The nanobody covers a strand of its target, a STAS domain-containing protein from Planctomycetia, along with neighbouring loops and helices. In the starting design, CDR3 pairs with that strand backbone to backbone, while framework side chains rest against the helix near the target's C-terminus. All structures here are computed, and the effect of each edit is inferred from them rather than measured.

Target: MTSEDRNSGRPAVTVLRPGEQFASLFENDLDAAGLSVDYVRTLEPPRLVLDLVHVRFIGSAFLGRCVLLQKTLRARGGELRLSGLNSFGSTALSIAGLDQVIPVFATCEQAVASLG

Starting nanobody: QVQLQESGGGLVQAGGSLRLTCALSERTSSSDILGWFRQPPGKEREFVASLDTSDGSTHYTDSVKGRFTISRDNAENTLYLQMNSLKTEDTAVYYCAALTSRRGRPGFFVLYWGQGTQVTVSS

The two are predicted to dock like this:
Amino acid sequence: MTSEDRNSGRPAVTVLRPGEQFASLFENDLDAAGLSVDYVRTLEPPRLVLDLVHVRFIGSAFLGRCVLLQKTLRARGGELRLSGLNSFGSTALSIAGLDQVIPVFATCEQAVASLG
Amino acid sequence: QVQLQESGGGLVQAGGSLRLTCALSERTSSSDILGWFRQPPGKEREFVASLDTSDGSTHYTDSVKGRFTISRDNAENTLYLQMNSLKTEDTAVYYCAALTSRRGRPGFFVLYWGQGTQVTVSS
């Protein structure tokens, strides 16, 4: 019939939402929270929303990991989006210049809607 | 895999009502959050409403609060969107969505889309 039938029921986007135990995302927390480059490399389609609604504090290692995740996804034609950052996290991304290269959204719903 | 089929779209006058239906292919012990999104002409897809199947809690985008109601029929594995007091700015393709948790991967979810149904609100 149409290409729409071939796409029905197929995964569209992966959302990673670290749990409340990951209120701080520093170097030793990244893999445990699910921010594994090796796992992200396997996503199909390679579209990821990282939803940070439970995260209060982030460190420089988290910012570096976001760069690696974005590179990994884009190498396969995919996308990274961030959502749910508080004012501290948003400021940290802005100071690092990452909000210029990784789209950031207020809500997970907005981020998933931007992918598609 | 979860397949989603929307129906109930059509042409309606402003101020009118329409009810969208989404049939899910399987009972979804793996689906945590069901929702509706829409894509207005020439614009990006946007969130409309969601329902958490575990506790029945709902969320709505501000522009539809008080006019739209999301609900589901547990027995029929069906999601609804009741749209009242429709405005021309509600014109869009409406998509059913399922955000399902991954077994064995805490914190990971997979989003599935339906095919969409056109809603056109005339003045």

Numbering runs sequentially along each chain, with no antibody scheme. Every edit is to the binder, and each step begins from the working design, the best so far.

The first step is L99I/R105L/Y112M, all in CDR3. As far as binding goes, it is predicted to be very detrimental. Beforehand, L99 touches target V15, R105 lies against target Y39, and Y112 covers target G9, R10 and P11. The variant cannot be placed reliably, so its contacts are unknown and no single edit can be blamed. The starting design stays.

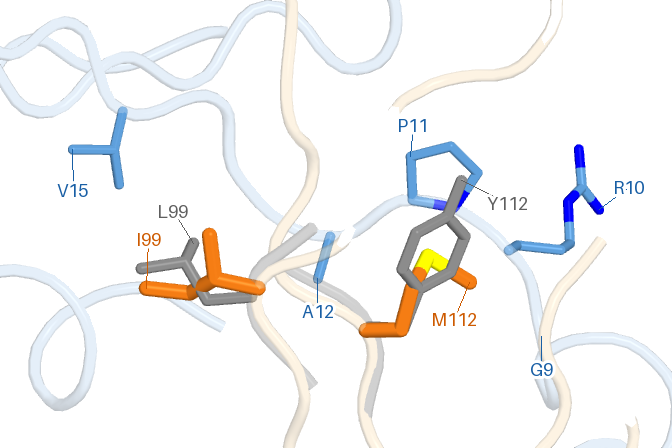
Y112M and L99I laid onto the earlier pose near target G9 to A12 and V15, with old side chains gray, new ones orange and target residues blue. In every panel, a dashed line is a polar contact in that particular model; some don't hold up in repeat predictions, and the text doesn't count them.

Once F108M/F109Q/Y112N is in the sequence, predicted affinity is much lower. The binder's F108 sits among target T14, L16, G34 and Y39, and F109 makes a backbone hydrogen bond to target V15. Removing these rings and that of Y112 takes broad packing surfaces out of CDR3, which may be why no dependable pose emerges.

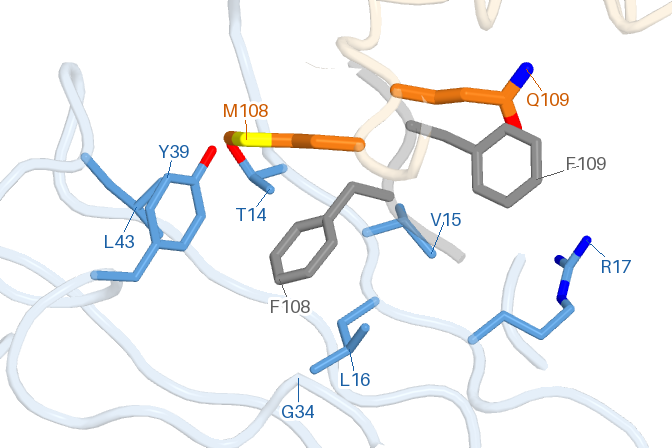
F108M and F109Q laid onto the earlier pose, with target T14 to R17, G34 and Y39.

According to the model, V110Y greatly decreases binding. V110 rests on target P11, between binder residues that pair with the target strand. The tyrosine variant has no clear pose; its ring may be too large here, or less suited to a strand than the β-branched valine.

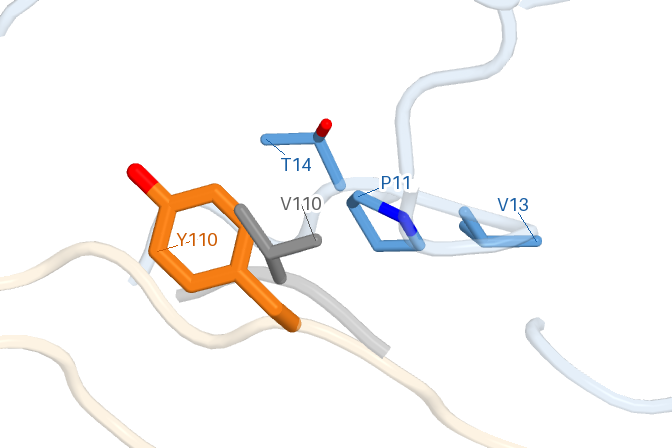
V110Y with target P11, V13 and T14.

The I33T/L99E/F108Y variant is predicted to engage the target more strongly than the working design does. Position 99 trades a hydrophobic contact with target V15 for a salt bridge to target R17. Y108 keeps the phenylalanine's packing and adds a hydrogen bond to the backbone of target G34, as its hydroxyl allows. Position 33, in CDR1, makes no lasting contact either way. Both new polar bonds are plausible contributors, though neither is tested alone.

The pose also shifts. Binder F37 moves from target V112 to E109, and binder W113 picks up target V112. L111 loses its packing on target V13, and Y112 leaves target G9. This variant becomes the working design.

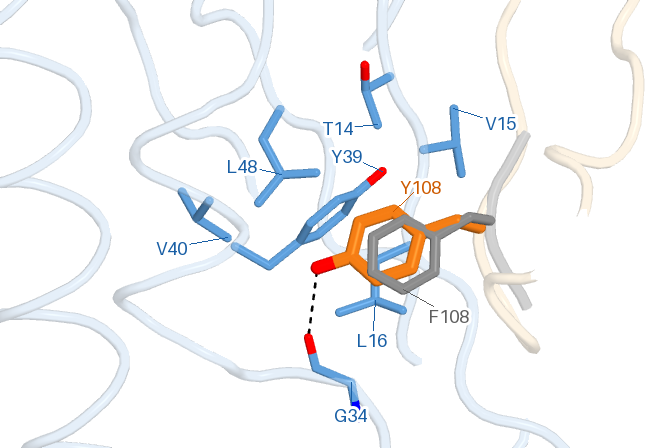
F108Y with target T14, L16, G34 and Y39.

With E99Q/F109Q, the modelled association deteriorates sharply. Glutamine has nearly the shape of glutamate but lacks the charge for a salt bridge to target R17. The other edit removes the ring of F109, which now also lies against R17. Either loss could explain why the variant finds no convincing pose.

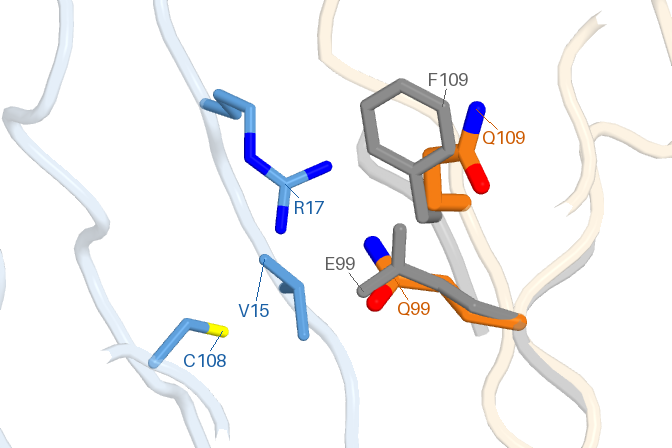
F109Q and E99Q laid onto the earlier pose, with target V15, R17 and C108.

Following V110Y, this time in the new working design, the complex shows severely impaired predicted binding. The valine now only grazes target A12 and V13, yet tyrosine again leaves the pose unresolved. A side chain with little contact can evidently still be constrained, perhaps by the space available or the shape of CDR3.

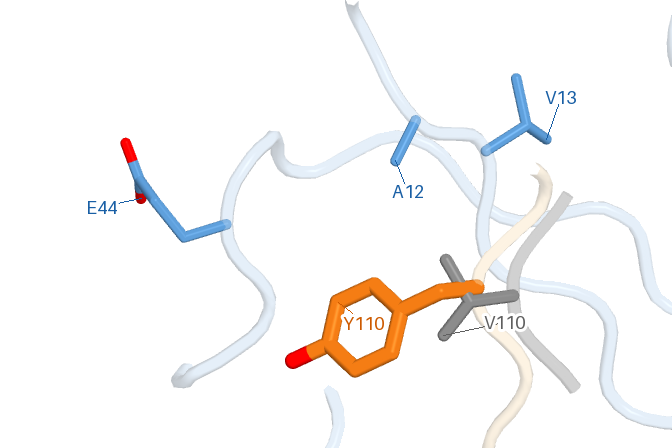
V110Y laid onto the earlier pose, with target A12, V13 and E44.

For binding, R105I/F109I/V110L is expected to be highly detrimental. It replaces the arginine lying on target Y39, the ring beside target R17 and the valine near target A12 and V13. All the new side chains are hydrophobic, but the variant has no reliable placement, suggesting that hydrophobicity alone is not enough along this stretch.

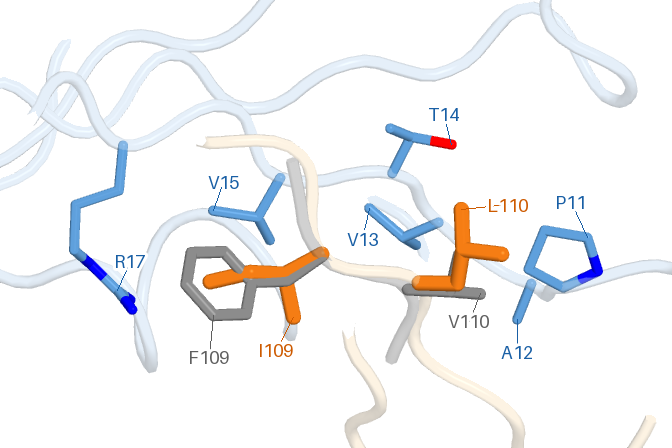
F109I and V110L with target P11 to V15 and R17.

With E26L in the sequence, predicted affinity is higher. Neither glutamate nor leucine at this CDR1 position holds a contact with the target, so the contacts do not explain the gain. E26L is carried forward.

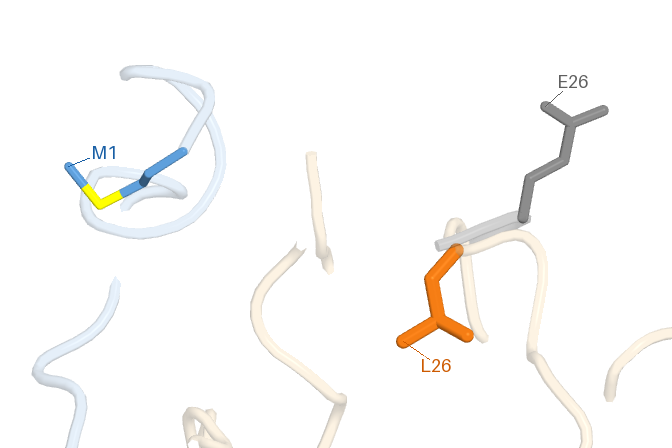
E26L with target M1.

In the model, R102T/R103W/F109L decreases binding substantially. Before the edits, R102 hydrogen-bonds to target Y39, R103 has no regular partner, and F109 pairs with target V15 while packing on R17. No trustworthy pose remains to show which edit matters, although this is another large loss that includes removal of the F109 ring.

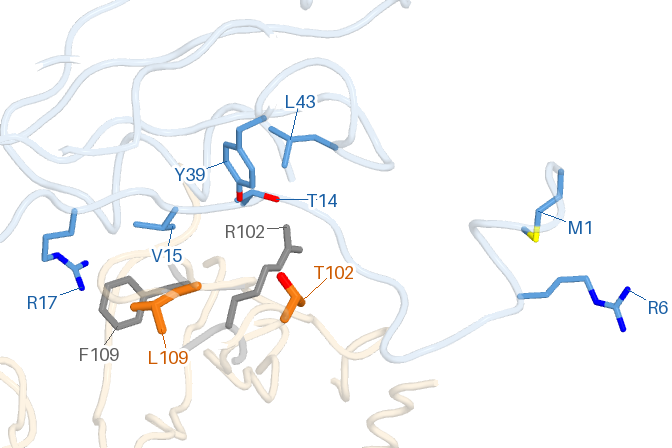
F109L and R102T with target T14, V15, R17, Y39 and L43.

The E99R/R105G variant is computed to engage the target far less strongly than the working design. Arginine at 99 puts a positive charge in place of the partner of target R17. Glycine at 105 removes the side chain lying on target Y39 and may loosen the loop. Both are plausible costs, but the pose is too uncertain to separate them.

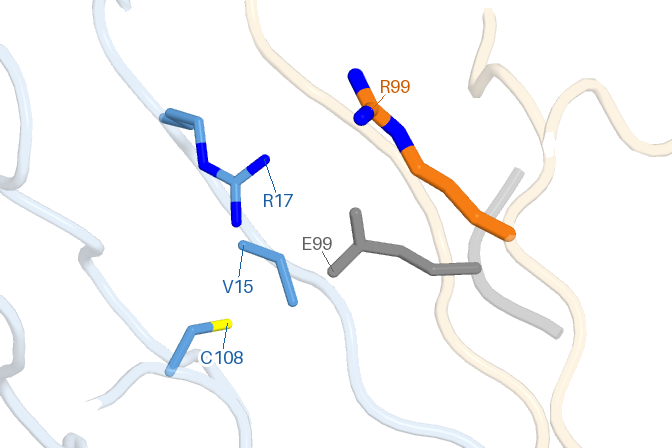
E99R with target V15, R17 and C108.

With T100V/L111V, the predicted association improves. V111 keeps the leucine's backbone hydrogen bond to target V13 and its packing on target V112, while position 100 has no persistent contact before or after. Valine favors extended backbones and might steady the paired stretch of CDR3, but the contacts themselves offer no explanation. Both edits join the working design.

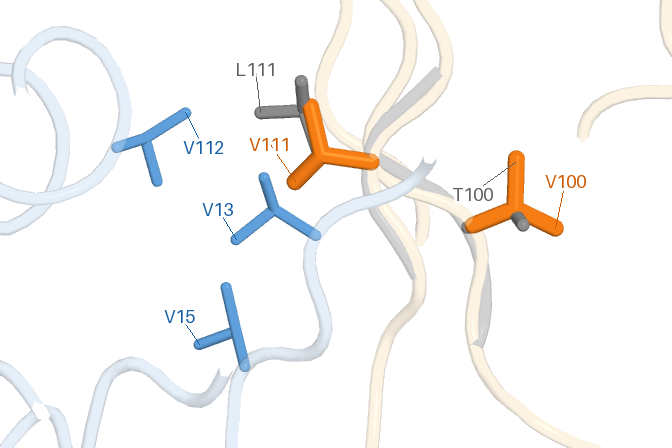
L111V and T100V with target V13, V15 and V112.

After R102V/F109R, the modelled complex shows heavily impaired binding. V102 cannot make the arginine's hydrogen bond and only brushes target Y39. R109 keeps the backbone bond to target V15, but gives up the ring's packing on V15 and R17 and brings a positive charge close to R17. This step alone cannot divide the loss between the edits.

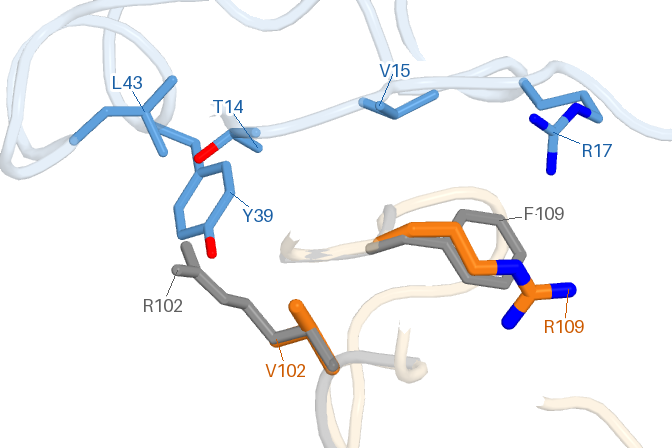
F109R and R102V with target T14, V15, R17, Y39 and L43.

Where binding is concerned, E99D/R105V/Y112S is predicted to do great harm. Aspartate keeps the negative charge but may be too short to reach target R17. The other edits shrink the side chains resting on target Y39 and A12. Without a credible pose, these remain possible causes only.

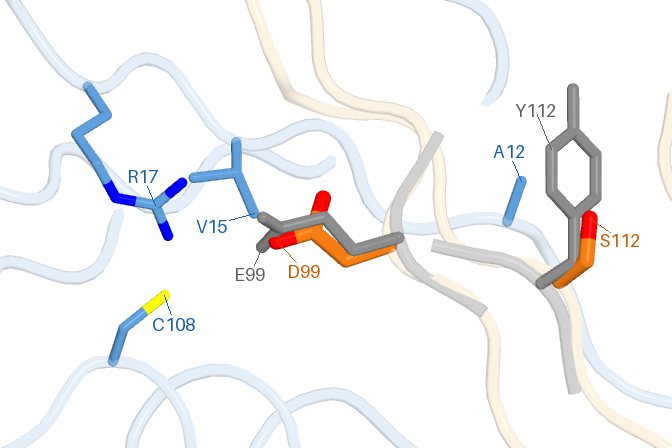
E99D and Y112S laid onto the earlier pose, with target A12, V15, R17 and C108.

Once L26E/T53W/F109R is introduced, expected affinity is lower. R109 again retains its backbone bond while placing like charge beside target R17. L26E undoes an earlier gain, though neither it nor T53W, in CDR2, creates a stable contact. The working design is unchanged.

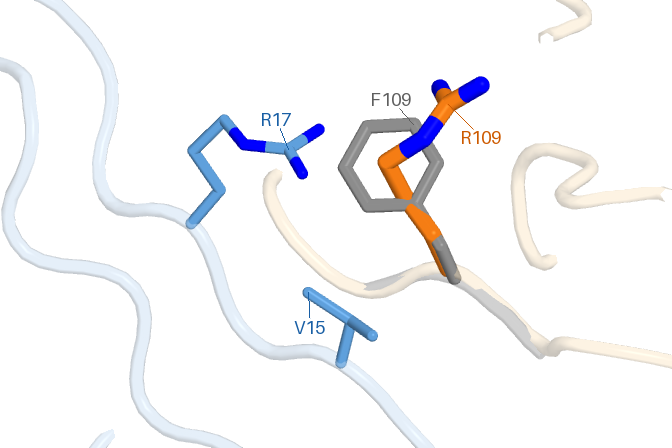
F109R with target V15 and R17.

According to the model, F109R alone greatly decreases binding. The backbone bond to target V15 survives, so the cost probably comes from the side chain: packing on target V15 and R17 is lost, and the new arginine sits near the positive R17. The contacts do not show why the drop is milder when L26E and T53W accompany it.

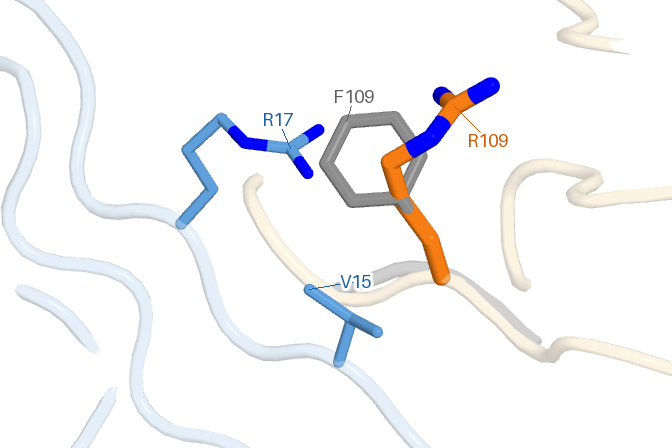
F109R on its own, with target V15 and R17.

The R102V/G107I variant is predicted to engage the target much less strongly than the working design. V102 again loses the hydrogen bond to target Y39. I107 keeps the glycine's backbone bond to target R17 and adds packing on target L16, A33 and G34, while the neighbouring binder Y108 loses touch with target T14. The added bulk may nudge Y108 out of place, or the loop may need a backbone shape that glycine adopts more easily.

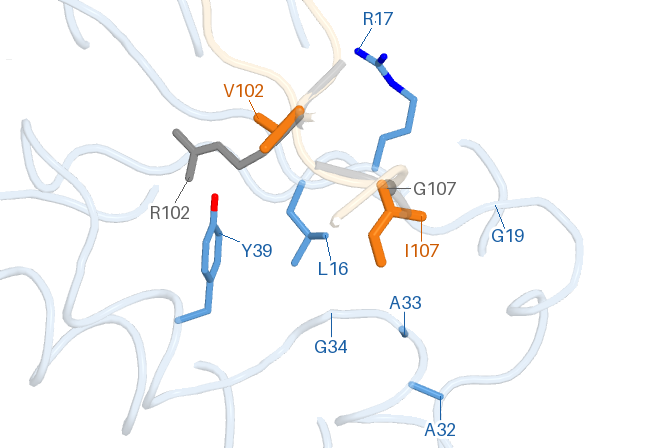
G107I and R102V with target L16, R17, A33, G34 and Y39.

With R102V alone, the modelled association seems to hold. The hydrogen bond to target Y39 gives way to a glancing contact at little apparent cost, so that bond looks dispensable. This points to G107I as the main liability in the previous step, and agrees with F109R accounting for the loss in R102V/F109R. As R102V brings no clear gain, the working design keeps R102.

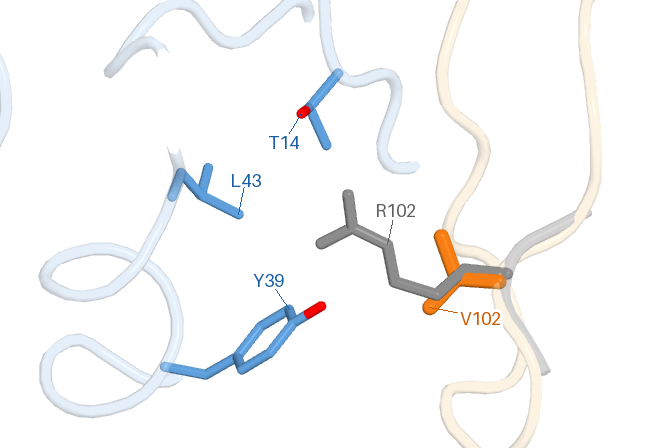
R102V with target T14, Y39 and L43.

The best design overall carries E26L/I33T/L99E/T100V/F108Y/L111V. It is predicted to bind far better than the starting nanobody, with moderate confidence in the modelled interface.

Final nanobody: QVQLQESGGGLVQAGGSLRLTCALSLRTSSSDTLGWFRQPPGKEREFVASLDTSDGSTHYTDSVKGRFTISRDNAENTLYLQMNSLKTEDTAVYYCAAEVSRRGRPGYFVVYWGQGTQVTVSS

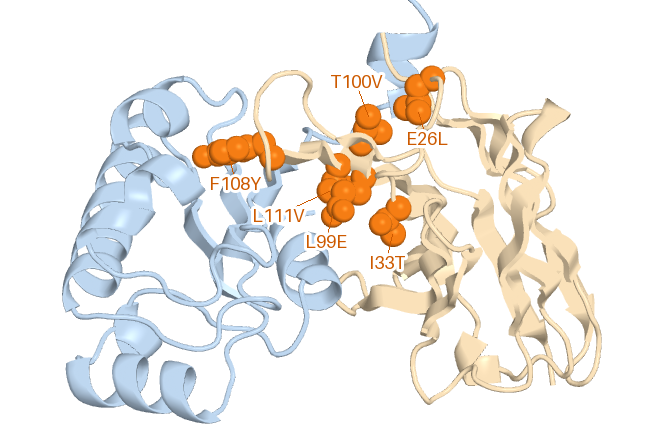
The whole final complex, with the target pale blue, the binder pale orange and side chains that differ from the start as orange spheres.

The predictions favor a CDR3 that pairs with the target backbone, with binder 107, 109 and 111 bonding to target R17, V15 and V13. Along that stretch they favor glycine at 107, phenylalanine at 109 and valine at 110. They also favor tyrosine at 108, packed among target T14, L16, G34 and Y39, glutamate at 99 opposite target R17, and valine at 111 against target V112, although these three arrive only alongside other edits. Framework F37, F47 and W113 cover the target's C-terminal helix. Leucine is preferred to glutamate at 26, for reasons the contacts do not reveal.

Binder R105 and Y112 are safest left alone, since every variant changing them fares badly, though always with other edits present. Position 102 tolerates valine. The clearest things to avoid are positive charge at 109 beside target R17, tyrosine at 110 and, probably, a bulky side chain at 107, even one that adds contacts.